Mutating a nanobody against a YlxR family protein

The target is a YlxR family protein from Bacillota, possibly just one domain of it: MDAGNKNPGGAGAPKKDSQPKKKTKRVPERRCIGCGETKPKPELIRVVRSPDGEVFIDPTGKKSGRGAYICRKSTCLKRSFKSKQLGRNLNCGIPEEVLKRLSEEIADVLAAGESTK

The starting nanobody, numbered sequentially along the chain: EVQLAESGGGLVEPGGSLRLSCAASGRTSSIISMGWGRQAPGKQRELVATIHNSGREYYVDSVKGRFTISRDNAKNTVYLQMNSLKPEDTAVYYCNALREEGDYWIPASWGQGTQVTVSS

Folding the sequences together gives this model.
């Protein structure tokens, strides 16, 4: 009745650390396309391609369009570009000029994040 | 690492102007953006303005049209021209910079700050 069973441990109340799904209000999680880690949405920032085809940083997550998520770290944007995951996830080419602008938009978010404490 | 030195703060009446300066020294060749944040008493620090190597500027909504950021690349110095100052602009203003090394972005530490006080 142990590890290979659907009911792990038999503690009557379900534990949240192994399979937290749809039991309580919880923050949605997304995968960072830079490092591959899954994190709560507030720890990530959305990059979006709008219906008009423009690519930009969407700090609120509310903009219409095809989106992907990256960590609020400078390295994850660059990794997603170098691995070509950014273009694949947004279904468009990412010119260097656009990457530079996205980098600048992320830098602004990073500066704001450092001041939250 | 980069060292940042802020100056230009002071006491000014509402509607007045001040010009802040921030000089960067050290490993300045890798700087990709410089900017300003501010922290008012009892509030969290907020980003105010940024200027990037591309020339793109960012401003928080509360200062758009009143503040202008500019940079002198020969001196590695950024300026914040603050016009039409309001009491809510009262804060310690901090300079910051972002550097790029290899595949990594490295924020510089914020400077000591310079006090701006807007009161009648």
């Amino acid at each position: 009745m142990d590890a290979g069973n659907k009911n792990p441990g038999g503690a009557g109340a379900p534990k949240k650390d192994s399979q937290p799904k749809k039991k309580t209000k919880r923050v949605p999680e997304r995968r960072c396309i830079g490092c591959g880690e899954t994190k709560p949405k507030p720890e990530l920032i959305r990059v979006v391609r709008s219906p008009d085809g423009e690519v930009f940083i969407d700090p609120t997550g509310k903009k219409s369009g095809r989106g992907a998520y990256i960590c609020r770290k400078s390295t994850c944007l660059k990794r997603s570009f170098k691995s070509k995951q950014l273009g694949r996830n947004l279904n468009c080419g990412i010119p260097e000029e656009v990457l530079k602008r996205l980098s600048e938009e992320i830098a602004d978010v990073l500066a704001a994040g450092e001041s939250t404490k | 690492e980069v060292q940042l030195a802020e100056s230009g703060g002071g006491l000014v009446e509402p509607g007045g102007s001040l010009r802040l300066s921030c000089a960067a020294s050290g490993r300045t060749s890798s700087i990709i953006s410089m900017g300003w944040g501010r922290q008012a008493p009892g509030k969290q620090r907020e980003l105010v303005a940024t200027i990037h190597n591309s020339g793109r500027e960012y401003y928080v909504d509360s200062v758009k049209g009143r503040f202008t950021i500019s940079r002198d690349n020969a001196k590695n110095t950024v300026y914040l021209q603050m016009n039409s100052l309001k009491p809510e602009d009262t804060a310690v203003y901090y300079c910051n910079a972002l550097r790029e090394e290899g595949d990594y972005w490295i924020p510089a530490s914020w400077g000591q700050g310079t006090q701006v006080t807007v009161s009648s």

Every structure and binding outcome here comes from prediction, and none has been measured.

H52S, in the nanobody's CDR2, is expected to reduce affinity sharply relative to the starting design. H52 rests against the target's helical E104 and hydrogen bonds to its D108, one turn further along. With serine, no reliable binding pose emerges. Serine can hydrogen bond too, but it probably lacks the reach and surface to serve both acidic residues. The start remains the running best.

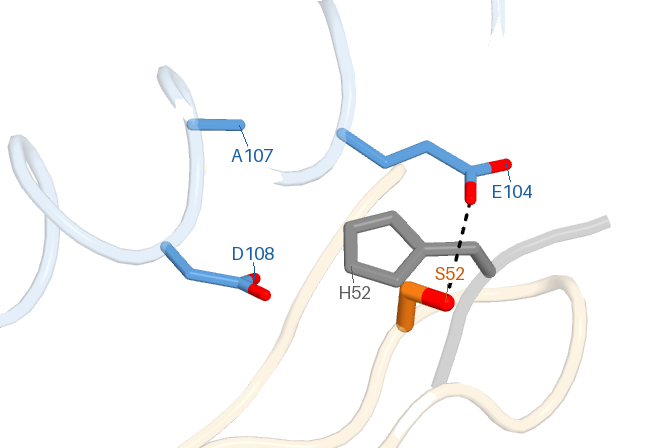
H52S near target E104, A107 and D108, with the old side chain in gray, the new one in orange and target residues in blue. Only one of the repeated predictions is pictured each time, with dashes for its possible hydrogen bonds; the text counts only contacts that most of the models share.

T50R+S54N+D103S is expected to leave affinity about where it was. In CDR2, R50 trades threonine's hydrogen bond to target D108 for packing and a salt bridge, while N54 keeps serine's hydrogen bond to target E104. In CDR3, D103 only grazed target T75, whereas S103 packs there and makes a backbone hydrogen bond with target S74. However, the salt bridge from binder E100 to target K78 disappears. Gains and losses may cancel, and none of these mutations is kept.

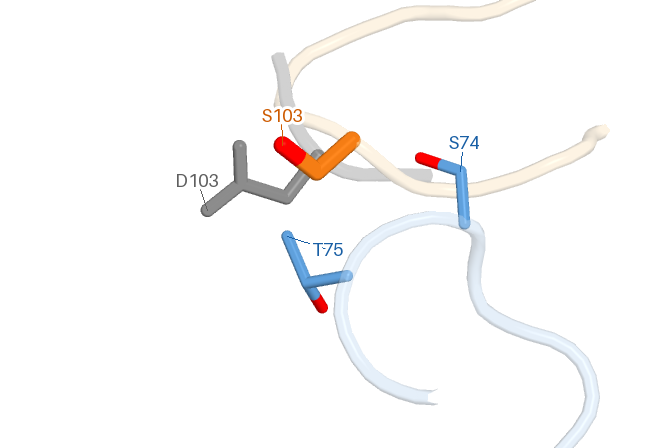
D103S beside target S74 and T75, with the old binder laid onto the new pose.

For R56I+L98S+Y104F, a large drop in affinity is expected. R56 in CDR2 formed salt bridges with target E104 and D108, L98 in CDR3 lay against target A107, and Y104, also in CDR3, just brushed target S74. The mutant cannot be placed on the target with confidence. Removing a positive charge from an acidic patch is a plausible cause, but so is replacing a hydrophobic contact with serine, and the effects cannot be separated.

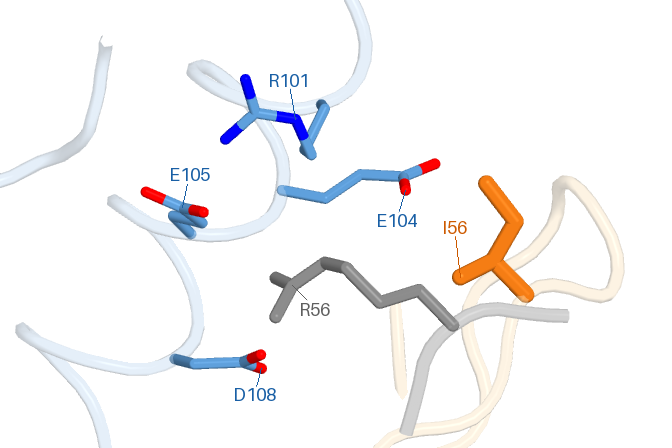
R56I with target R101, E104, E105 and D108.

S54N+E100D+D103S is also expected to reduce affinity greatly, and it yields no dependable pose. N54 and S103 were tolerated alongside R50, so suspicion falls on shortening E100, the CDR3 residue that pairs with target K78. Still, the earlier mutant lost that salt bridge without an overall penalty, and R50 is absent here, so E100D cannot take the blame with certainty.

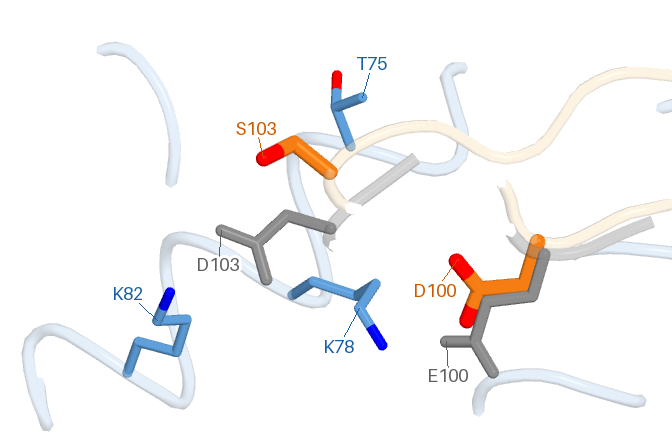
D103S and E100D near target T75, K78 and K82, with the mutant laid onto the earlier design's pose.

With W105Y in CDR3, expected affinity is essentially unchanged. Tryptophan packs against target S74, I106 and L110. Tyrosine retains S74 and L110, gives up I106 and adds a hydrogen bond to target S103, while binder W110 picks up a contact with target E114. A smaller aromatic ring with a polar tip seems an even trade, and the running best keeps tryptophan.

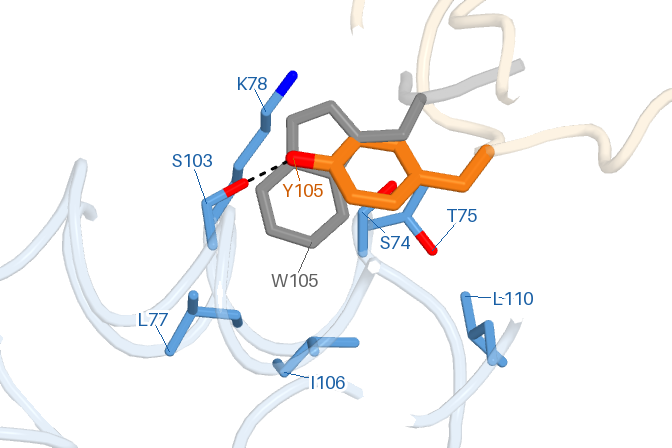
W105Y among target S74, T75, L77, K78, S103, I106 and L110.

D103G+Y104E+A108P, all in CDR3, is expected to enhance affinity and becomes the running best. D103 and Y104 made only glancing contacts, and A108 made no consistent one. Now G103 forms backbone hydrogen bonds with target S74 and T75, binder E104 lies against target K73, and P108 packs on target A111 and E114. Binder T50 loses its hydrogen bond to target D108. Glycine may let the loop approach closely enough for the backbones to pair, and glutamate suits a neighboring lysine, though the gain belongs to the set as a whole.

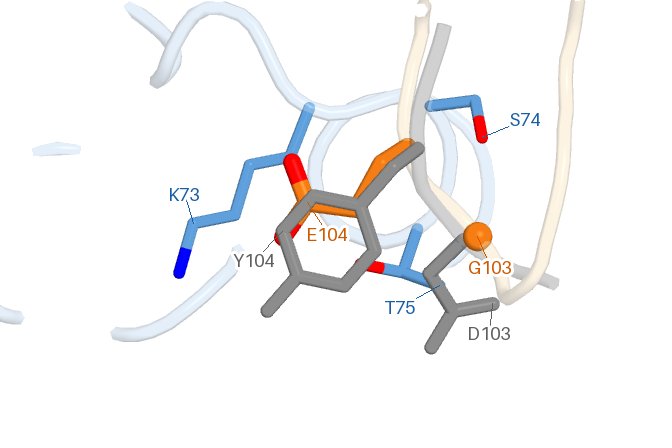
D103G and Y104E beside target K73, S74 and T75, with the old binder laid onto the new pose.

On this new background, R56K+E100K+P108E is expected to cut affinity severely. R56 bridged target E104 and D108, E100 engaged target S74 and K78, and P108 sat against target A111 and E114. No convincing pose survives. Each change has a possible cost: lysine lacks arginine's broad hydrogen bonding head, K100 would face a positive lysine, and E108 would face a negative glutamate. The mutant is dropped.

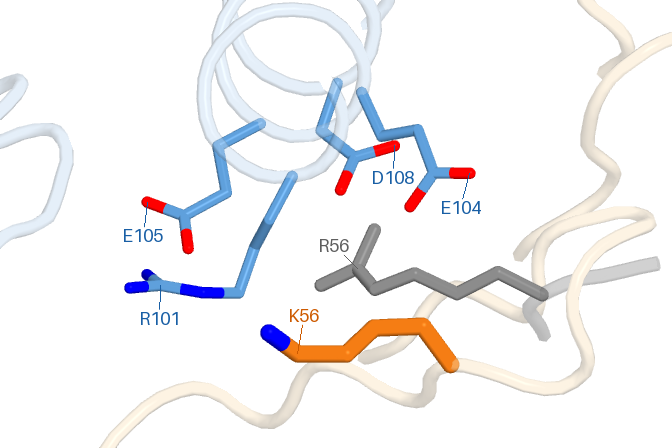
R56K with target R101, E104, E105 and D108.

Reverting a single position with P108A makes no appreciable difference to expected affinity. Proline's packing on target A111 and E114 dwindles to a light touch on E114. That suggests the earlier improvement owed more to G103, binder E104 or both than to proline. P108 stays in the running best.

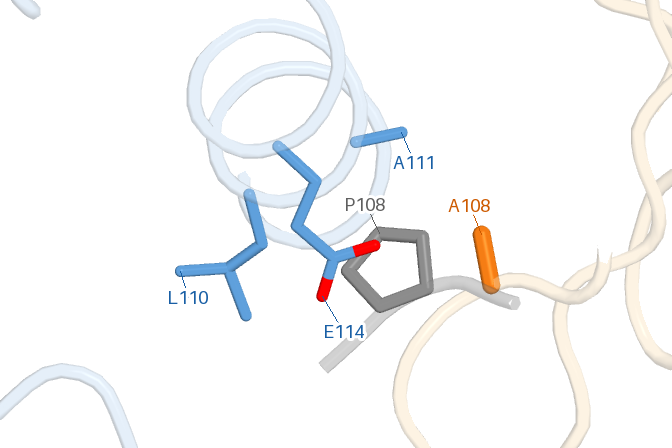
P108A near target L110, A111 and E114.

N96S+L98A+W105S, again within CDR3, is expected to reduce affinity. Position 96 loses a marginal contact with target A111, and A98 no longer holds target A107. W105, which in the running best spreads across target R72, K73, S74, L77, I106 and L110, becomes a serine that scarcely reaches S74. Binder E100 also stops packing on S74, and G103 loses its backbone pairing with it. The loss of so much hydrophobic surface is the likeliest explanation, and the set is discarded.

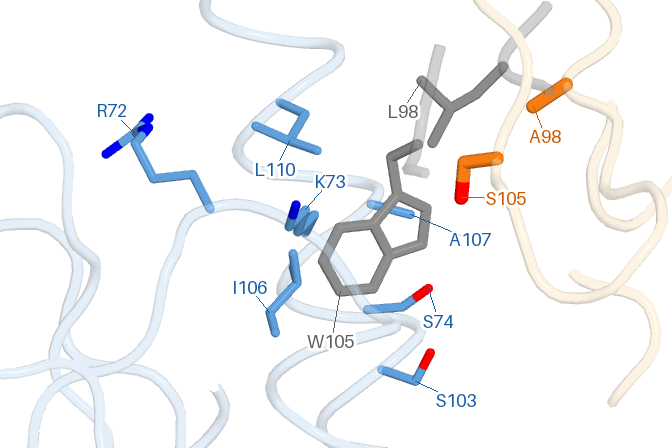
W105S and L98A with target R72, K73, S74, S103, I106, A107 and L110.

A steep fall in affinity is expected from E100I+E104Y+W105F, for which no trustworthy pose is found. Isoleucine cannot reproduce E100's hydrogen bond to target S74 or its salt bridge to K78. Tyrosine removes the negative charge beside target K73, and phenylalanine offers less surface than W105. Together they probably undermine the grip of CDR3, but their individual shares are unknown.

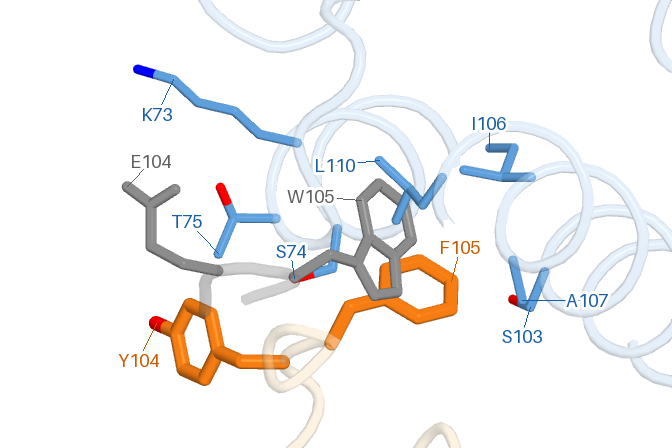
W105F and E104Y with target K73, S74, T75, S103, I106, A107 and L110.

I32F in CDR1 leaves expected affinity much the same. Isoleucine hardly meets target A107, while phenylalanine packs against target S103, E104 and A107, and binder L98 gains a contact with target L110. There is evidently room for a ring, but the contacts do not explain why it brings no benefit. I32 is retained.

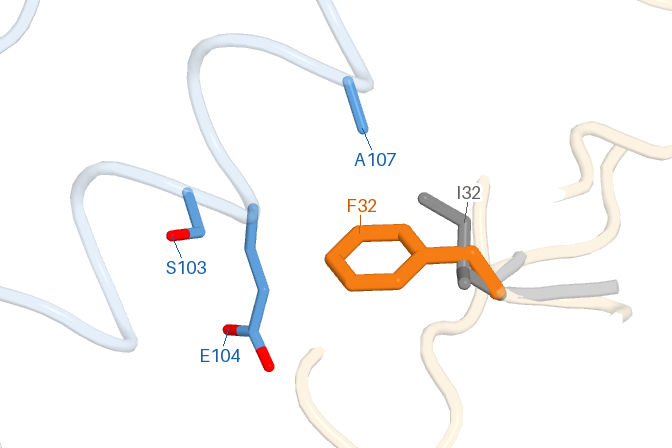
I32F beside target S103, E104 and A107.

S54K in CDR2 is expected to reduce affinity. Although lysine looks like a natural partner for target E104, it makes no lasting contact, and serine's hydrogen bond is gone. Binder R56 gains packing on target R101, but framework L47 loses target A111 and binder E100 stops packing on target S74. Since asparagine preserved the hydrogen bond, this position seems to suit a short polar group better than a long charged one. S54 stays.

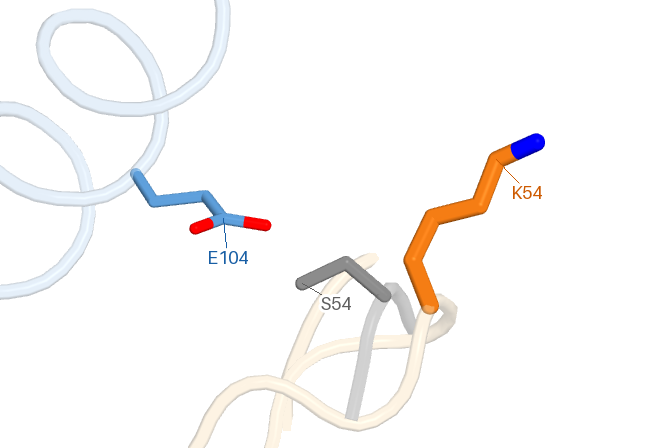
S54K next to target E104.

P107A in CDR3 is expected to have little effect on affinity. Both proline and alanine merely skim target E114, so the position appears peripheral. The running best is unchanged.

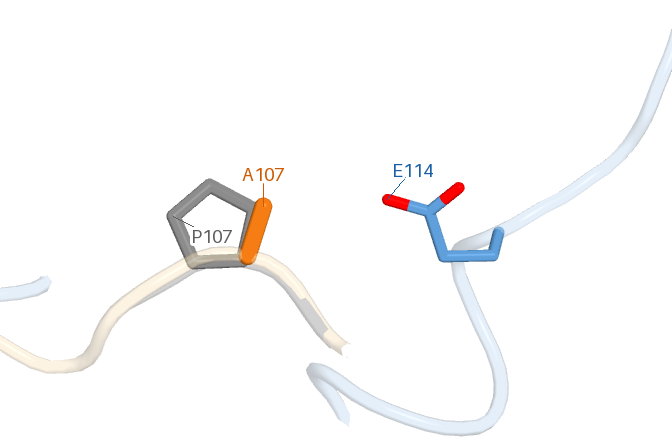
P107A next to target E114.

N96S on its own is expected to enhance affinity, and it joins the running best. Asparagine only brushed target A111 and serine has no stable target contact, but binder T50 recovers its hydrogen bond to target D108. The effect is presumably indirect, with a smaller residue at the base of CDR3 letting the interface settle differently. This also suggests that the earlier triple containing N96S suffered from L98A, W105S or both.

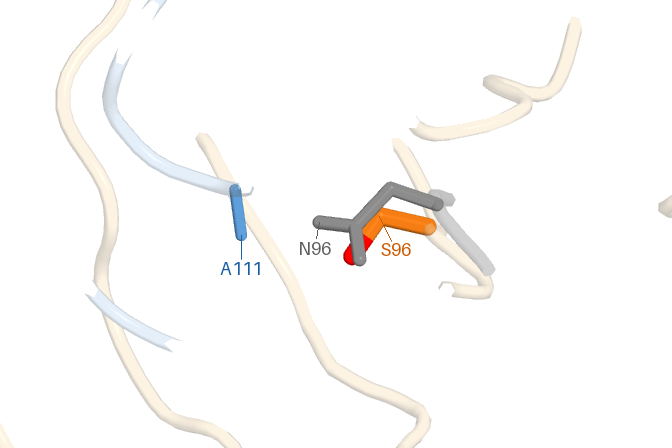
N96S near target A111.

Shortening the binder's CDR3 glutamate with E104D is expected to lower affinity. Glutamate packs along target K73, whereas aspartate only grazes K73 and S74. The charge is the same, so reach probably matters here, and glutamate is kept.

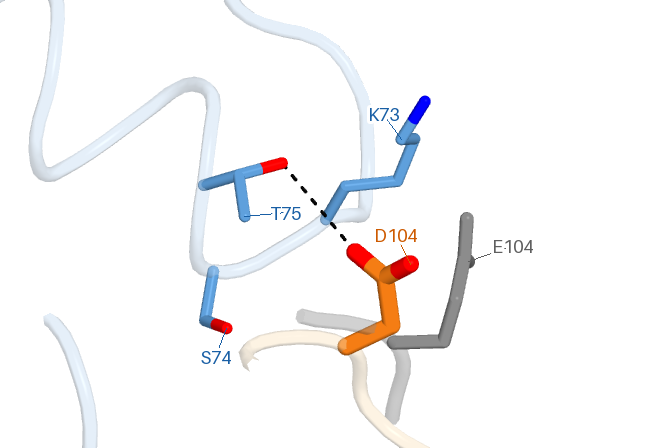
Binder E104D beside target K73, S74 and T75.

H52K is expected to reduce affinity as well. Lysine still packs on target E104 and turns the hydrogen bond with target D108 into a salt bridge, so the contacts alone do not account for the loss. Perhaps a flexible, charged chain pays more to be fixed and shielded from water than histidine's compact ring does. H52 remains.

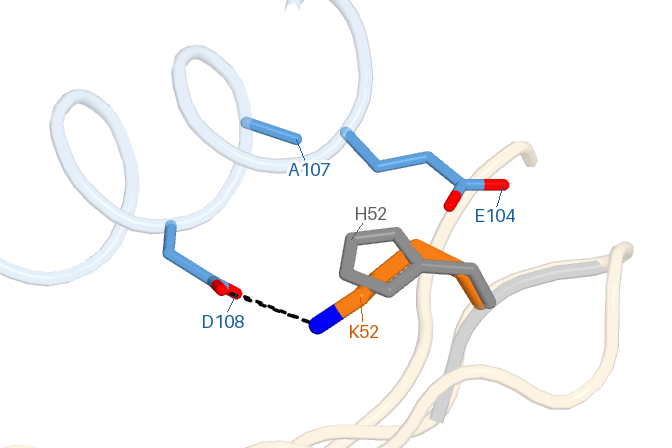
H52K with target E104, A107 and D108.

For T50S in CDR2, expected affinity holds steady. Serine makes the same hydrogen bond to target D108, which suggests that threonine's methyl group adds little. The running best keeps T50.

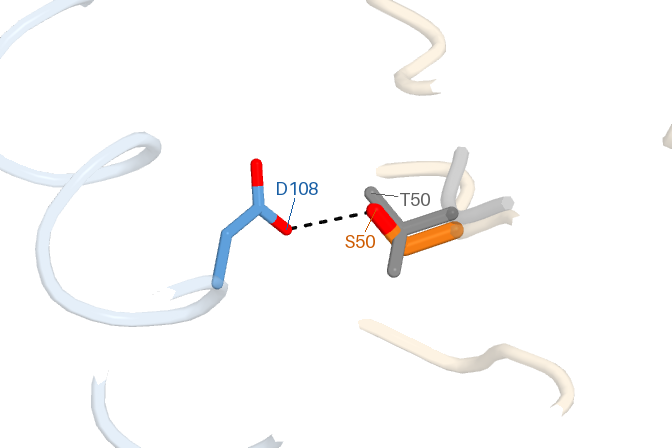
T50S next to target D108.

L98V in CDR3 is expected to enhance affinity and is carried forward. Valine packs on target A107 just as leucine did. Around it, binder I32 now packs on A107 and W105 gains packing on target L77, while binder Y58 loses contact with target D108. A shorter side chain that is still branched and hydrophobic may allow its neighbors to sit closer. Serine and alanine, seen only in unfavorable combinations, may shrink it too far.

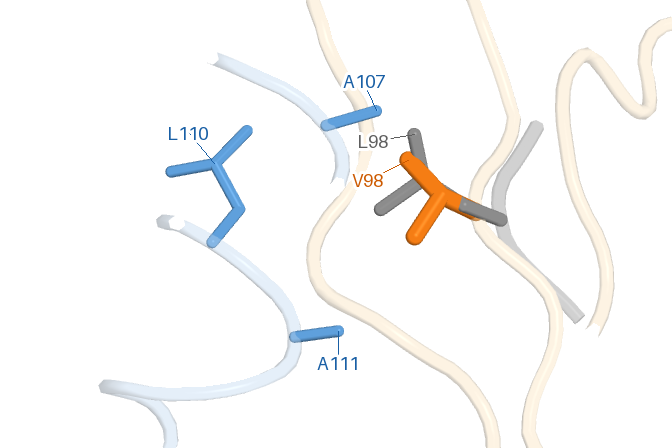
L98V beside target A107, L110 and A111.

H52F is expected to reduce affinity drastically. Phenylalanine packs on target E104 and D108 but cannot make histidine's hydrogen bonds to the E104 backbone and to D108. Binder I32 and L47 lose target A107 and A111 respectively, and binder E104 loses its backbone hydrogen bond to target S74. Taken with serine and lysine, this suggests that position 52 needs both a ring's shape and polar atoms. The mutation is not kept.

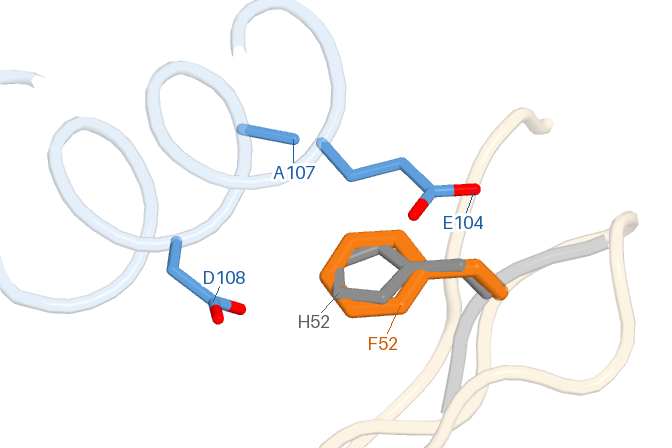
H52F with target E104, A107 and D108.

The best design overall carries N96S+L98V+D103G+Y104E+A108P. It is predicted to bind far better than the start, with moderate confidence in the modelled interface.

Its sequence is: EVQLAESGGGLVEPGGSLRLSCAASGRTSSIISMGWGRQAPGKQRELVATIHNSGREYYVDSVKGRFTISRDNAKNTVYLQMNSLKPEDTAVYYCSAVREEGGEWIPPSWGQGTQVTVSS

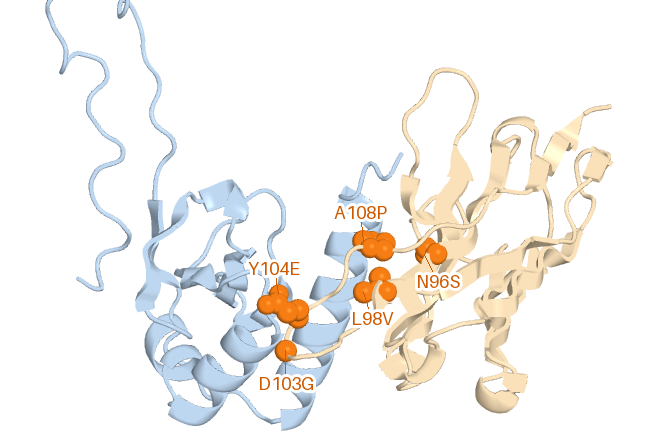
The final complex, with the target in pale blue, the binder in pale orange and side chains that differ from the start as orange spheres.

Against the target's acidic E104 and D108, the predictions favor well-placed hydrogen bond donors in CDR2: histidine at 52, a hydroxyl at 50 and a short polar residue at 54. R56 adds a salt bridge, though it was never mutated alone. Extra positive charge is no shortcut, since lysine is unfavorable at both 52 and 54.

Along the hydrophobic stretch of that target helix, they favor valine at binder position 98 against A107 and a large aromatic at 105, where tryptophan spans I106, L110 and the segment around S74. Framework L47 covers target A111 and A112, and a small serine at 96 seems to help indirectly. Near the target's K73, S74, T75 and K78, they favor glycine at binder position 103 for backbone pairing, with full-length glutamates at 100 and 104. Binder positions 32, 107 and 108 tolerate the single changes tried. The predictions argue against replacing H52, shortening the binder's E104, or combining changes that strip CDR3 of its acidic or hydrophobic contacts.